Tuning a nanobody against a Prevotella DUF2693 protein

The target is a DUF2693 domain-containing protein from Prevotella sp., possibly a single domain of it: MMSKTISIQTDESRRMMSSWTLELANWLMSEKDMTRREAFLKAHLVRRLLDGLGQGVVVFQYRKENGEIRQARGTLCPGVSEDFDHYEYKRDDSDAFSCADERGVYVYFDLDRRAFRSFAAWRLVEVITEN

The starting binder is a nanobody: QVQLVESGGGLVQAGGSLRLSCAASGFSISFSLSHWYRQAPGKEREWVAAINSGGSRTHYADSVKGRFTISRDNAKNTVYLQMNSLKPEDTAVYYCNVIDPFALDGKNFYWGQGTQVTVSS

Residues are numbered sequentially along each chain, without an antibody numbering scheme. All structures and binding effects here are computed rather than measured.

The site spans helices, loops and strands of the target. The binder's CDR3 reaches the helical residues Trp20, Leu50 and Asp51 and the strand residues Val107 and Phe116, while CDR2 and the framework meet the stretch from Cys77 to Tyr89. Each mutant is built from, and compared with, the best design so far, which we call the working design.

If R57Y, A103Q and G106L are introduced, binding is predicted to weaken. Originally, binder Arg57 hydrogen-bonds to the backbone of target Gln55, while CDR3's Ala103 and Gly106 only graze the target. Larger side chains may crowd that loop, but the mutant has no reliable modelled pose, so the cause stays open.

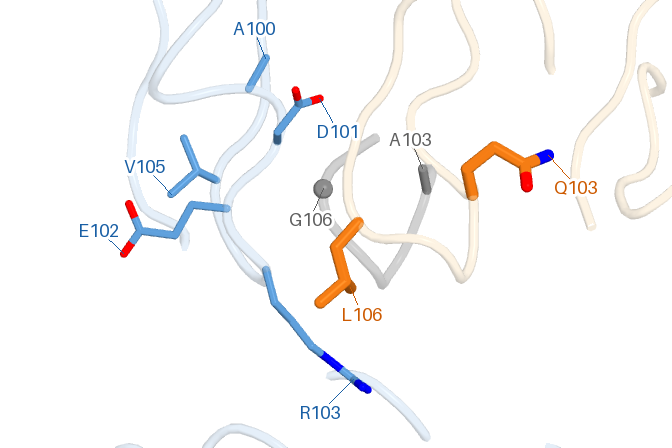
G106L and A103Q, laid onto the earlier pose near target Ala100 to Arg103 and Val105, with old side chains gray, new ones orange and target residues blue. Only one of the repeated predictions is pictured each time, with dashes for its possible hydrogen bonds; the text follows the consensus of the predictions, so the two can differ.

When I99R and F102I are applied in CDR3, predicted binding weakens. Binder Ile99 lies near the aromatic target residues Tyr89 and Phe116, and binder Phe102 rests against target Trp20, Leu50 and Asp51. Adding a charge or removing a ring could each be costly, though the mutant's placement is too uncertain to say.

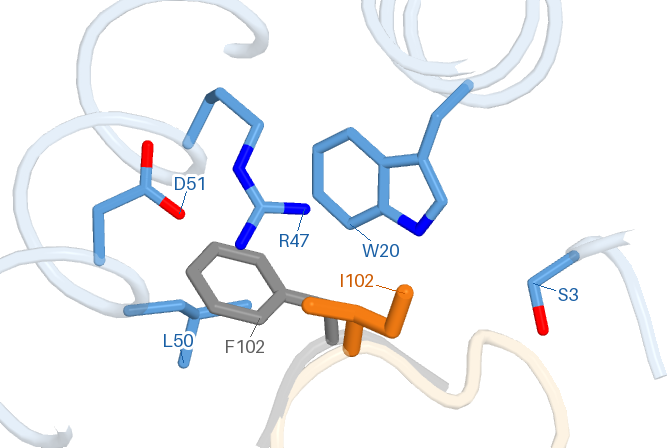
F102I beside target Trp20, Arg47, Leu50 and Asp51.

Our model estimates that F102V with A103L diminishes binding. Valine offers far less surface than the ring lying against target Trp20, and leucine adds bulk near target Tyr106. Again no dependable pose emerges to separate the replacements.

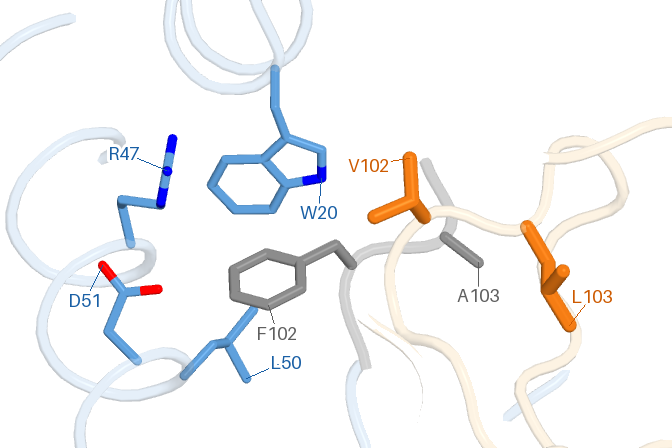
F102V and A103L, laid onto the earlier pose near target Trp20, Arg47, Leu50 and Asp51.

If CDR3 takes I99S, L104R and F109L, binding is expected to weaken. Binder Leu104 normally touches target Trp20 and Glu23, and binder Phe109 sits among target Tyr89, Phe97, Val107 and Phe116. The replacements give up hydrophobic surface, a plausible cost, but the model cannot settle on a pose. The starting sequence remains the working design.

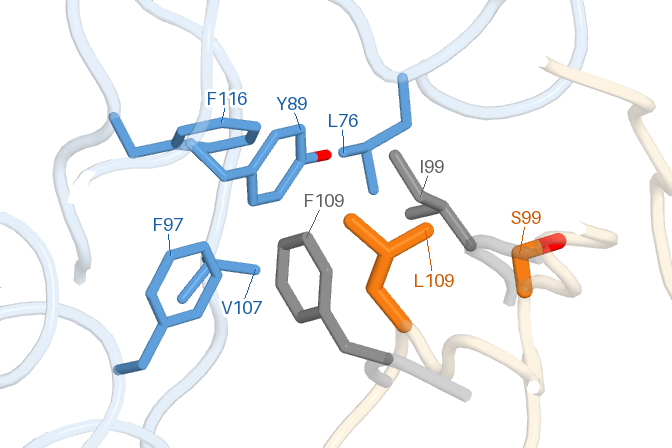
F109L and I99S near target Tyr89, Phe97, Val107 and Phe116.

When R57I is applied alone, predicted binding strengthens. This CDR2 position gives up its hydrogen bond to target Gln55 and keeps its contact with target Cys77. A compact nonpolar side chain may suit that loop better than a long, flexible, charged one. R57I joins the working design.

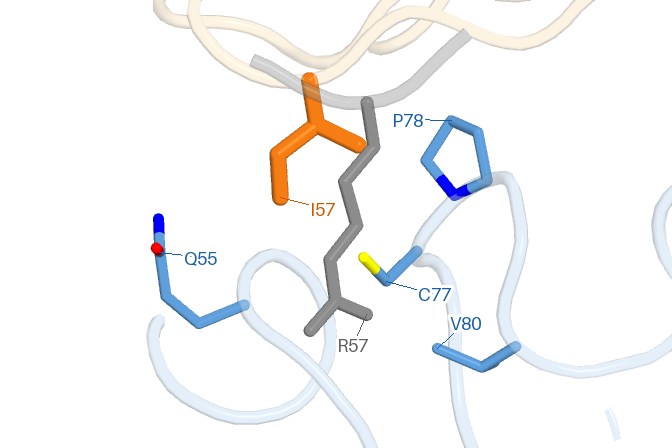
R57I near target Gln55, Cys77, Pro78 and Val80.

Our model estimates that S28T with S30I greatly boosts binding. In CDR1, Ser28 only brushed target Met16, and Ser30 had no steady partner. Now Thr28 rests against Met16, and Ile30 meets both Met16 and target Ser13. The added nonpolar surface probably covers the methionine, extending the interface along this helix. Both replacements are kept, with the credit shared.

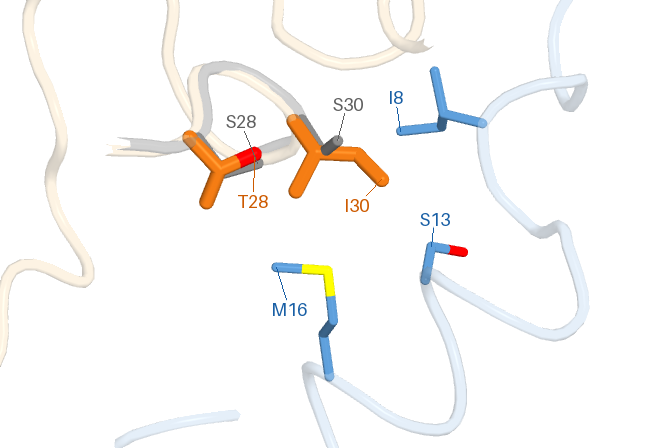
S30I and S28T near target Ile8, Ser13 and Met16.

If N52D, S56V and D105K are introduced, predicted binding falls sharply. In CDR2, position 52 loses its contact with target Pro78, and position 56 still has no steady partner. CDR3's Lys105, unlike the loosely placed aspartate, engages target Val105 and Val107 and makes a backbone hydrogen bond to the former. However, the pose shifts, and binder Tyr37 loses its bond to the backbone of target Tyr87. The local gain apparently cannot pay for the rearrangement.

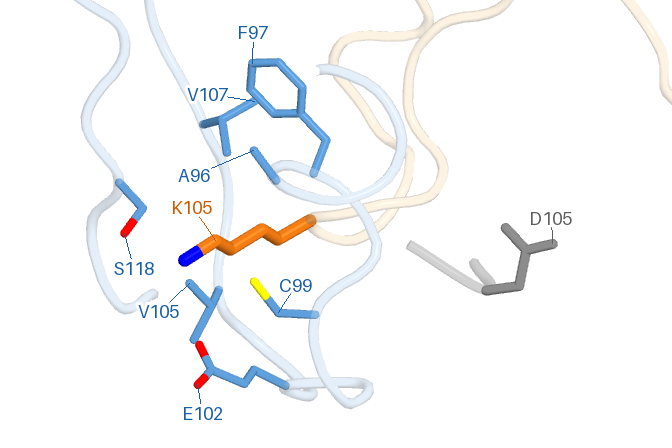
D105K near target Phe97, Glu102, Val105 and Val107, with the old binder laid onto the new pose.

When S56D is applied alone, binding is expected to weaken greatly. Neither side chain touches the target steadily, so direct contacts do not explain it. Binder Ile57 loses target Pro78 and binder Leu33 loses target Phe84, hinting that the new charge unsettles CDR2 and its surroundings.

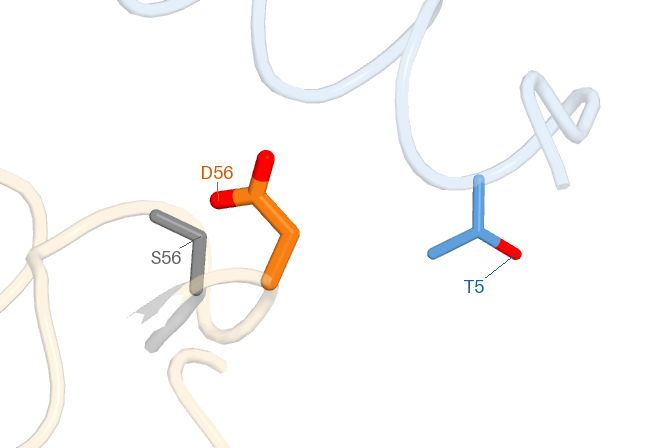
S56D with target Thr5.

Our model estimates that L33V, P101L and N108H together boost binding. In CDR1, position 33 trades target Leu76 and Phe84 for Pro78, while CDR3's Leu101 keeps proline's contact with Leu76. Binder Asn108 touched target Val107; histidine also reaches target Tyr106 and hydrogen-bonds to the backbone of target Val105. Binder Ala103 gains a backbone hydrogen bond to Tyr106 too. This closer fit to the strand seems to outweigh a lost bond between binder Arg45 and target Tyr89. All three replacements enter the working design.

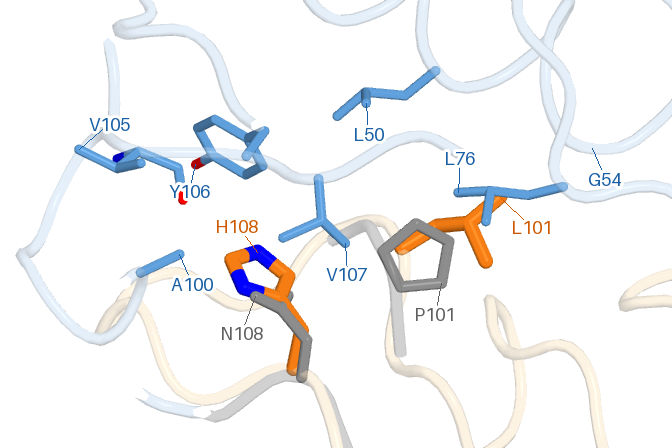
N108H and P101L near target Leu76, Val105, Tyr106 and Val107.

If F102N is introduced, predicted binding drops steeply. Binder Phe102 by now touches target Met17, Trp20, Arg47, Leu50 and Asp51. Asparagine keeps the Trp20 contact and its backbone hydrogen bond, and forms a bond to Arg47, but loses the rest. A polar link seems a poor substitute for a broad ring between these helices.

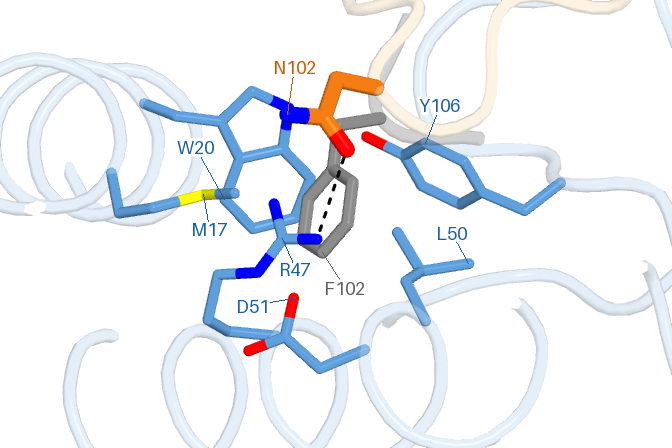
F102N among target Met17, Trp20, Arg47, Leu50 and Asp51.

When H108N is applied, restoring the original residue, binding should weaken greatly by the model's estimate. Asparagine still touches target Val107 but loses target Tyr106 and the bond to target Val105, and binder Ala103's bond to Tyr106 goes too. This reversal isolates histidine's value, which probably lies in offering both a flat ring and a hydrogen-bonding group.

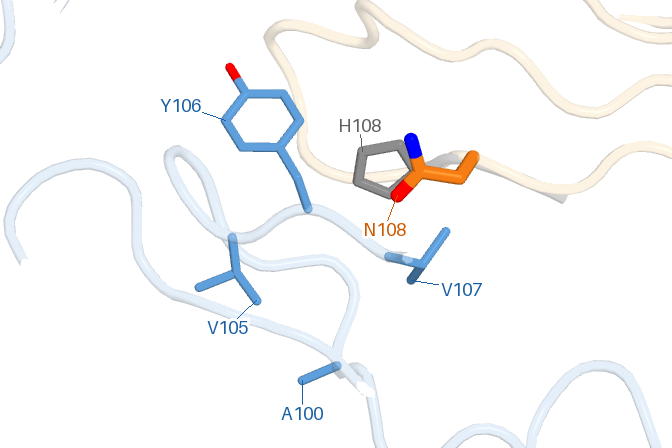
H108N beside target Ala100, Val105, Tyr106 and Val107.

Our model estimates that K107V greatly diminishes binding. The CDR3 lysine only grazes target Asp101, whereas valine meets target Leu76, Tyr106 and Val107. Yet binder His108 loses its hold on target Val105 and Tyr106, and binder Ile99 leaves target Phe116. The new hydrophobic contacts appear to draw the loop out of a better arrangement.

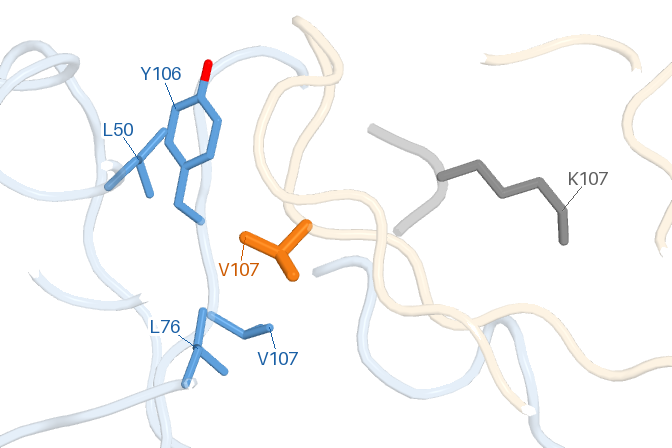
K107V near target Leu76, Tyr106 and Val107, with the old binder laid onto the new pose.

If F31L, L104V and F109P are introduced, binding is predicted to weaken greatly. In CDR1, position 31 keeps target Met16 and Met17 but loses Ser13. In CDR3, position 104 leaves target Trp20 and Glu23 for Arg103, and position 109 keeps target Phe97 but loses Val107 and Phe116. The hydrogen bonds from binder Ala103 and His108 also vanish. Each side chain shrinks, and any could contribute.

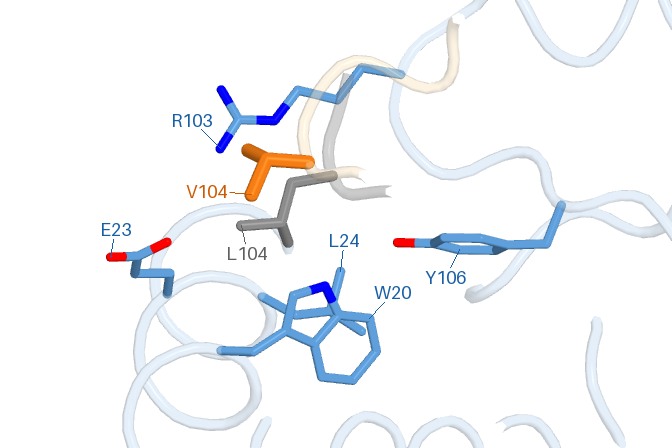
L104V near target Trp20, Glu23, Arg103 and Tyr106.

When F102L is applied, predicted binding weakens. Leucine retains target Met17 and Trp20 but not Arg47, Leu50 or Asp51, and the backbone bonds to target Trp20 and Tyr106 are lost. It fares less badly than asparagine, suggesting that hydrophobicity helps here but the ring's size and shape matter too.

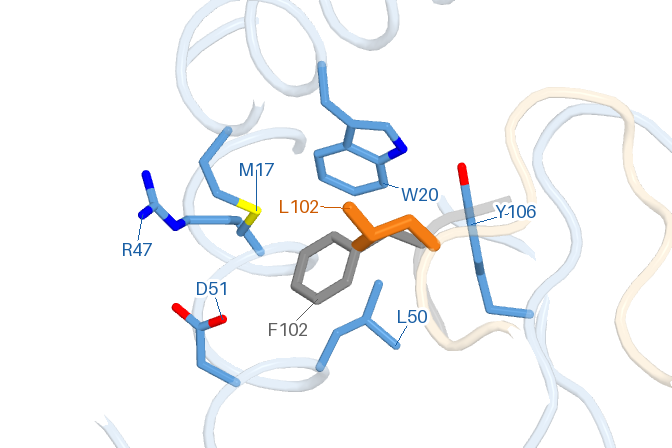
F102L among target Met17, Trp20, Arg47, Leu50 and Asp51.

Our model estimates that I99F diminishes binding. Binder Ile99 sits against target Phe84 and Phe116, but phenylalanine meets target Leu76 and Val107 instead. Binder His108 and Phe109 both lose Val107, and Ala103 loses its hydrogen bond, so the larger ring seems to displace its neighbours.

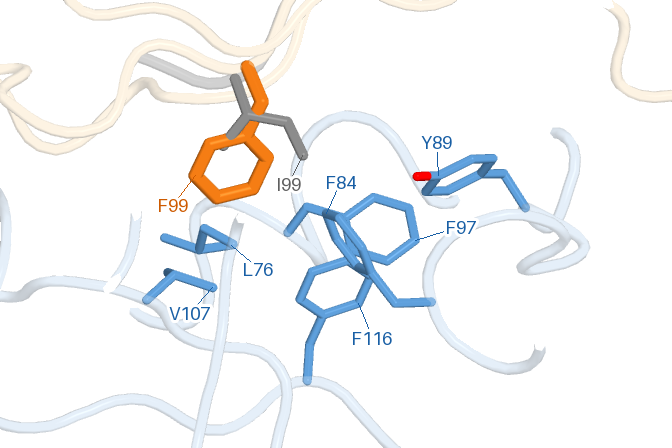
I99F among target Leu76, Phe84, Val107 and Phe116.

If CDR3 takes L101I, L104P and D105P, binding is expected to weaken greatly. Binder Ile101 keeps target Leu76 and adds Leu50, but Pro104 gives up target Trp20 and Glu23, and Pro105 has no steady partner. Binder Ala103 and His108 both lose target Tyr106. Consecutive prolines may force an unsuitable loop shape, though no replacement is tested alone.

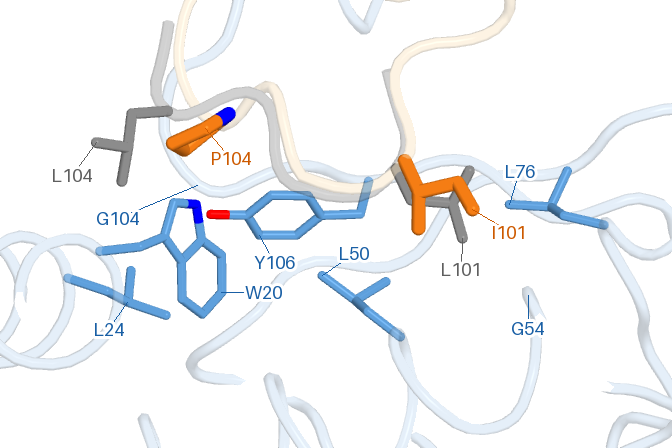
L104P and L101I near target Trp20, Leu50, Leu76 and Tyr106.

The best design overall carries S28T, S30I, L33V, R57I, P101L and N108H. It has a confidently modelled interface and is predicted to bind far better than the start: QVQLVESGGGLVQAGGSLRLSCAASGFTIIFSVSHWYRQAPGKEREWVAAINSGGSITHYADSVKGRFTISRDNAKNTVYLQMNSLKPEDTAVYYCNVIDLFALDGKHFYWGQGTQVTVSS

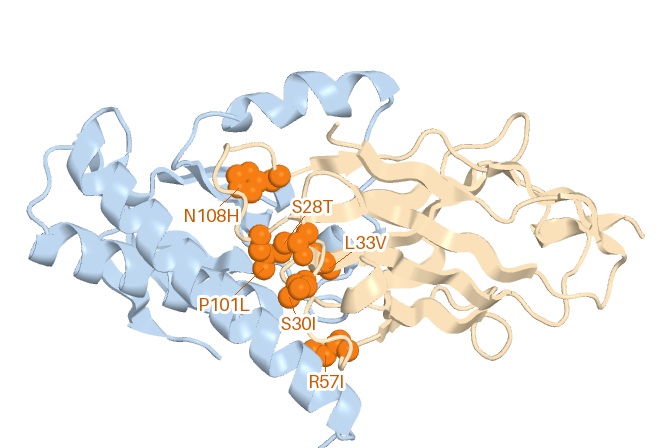
The final complex, with the target pale blue, the binder pale orange and side chains that differ from the start as orange spheres.

For this target, the predictions favor nonpolar coverage supported by hydrogen bonds to the target's backbone. On the binder, they favor an aromatic Phe102 between the helices, a moderately sized Ile99 against target Phe84 and Phe116, and His108 along target Val105 to Val107. They also favor a compact hydrophobe at binder position 57 beside target Cys77, and the Thr28 and Ile30 pair over target Met16. Binder Leu104 and Phe109 look worth keeping, though they were only changed in combinations, and framework Tyr37, Trp47 and Trp111 support the fit along target Asp85 to Tyr89.

The predictions disfavor smaller or polar residues at binder position 102, a bulky ring at 99, aspartate at 56 and valine at 107. They also warn against gaining a contact at the cost of CDR3's hydrogen bonds to target Val105 and Tyr106.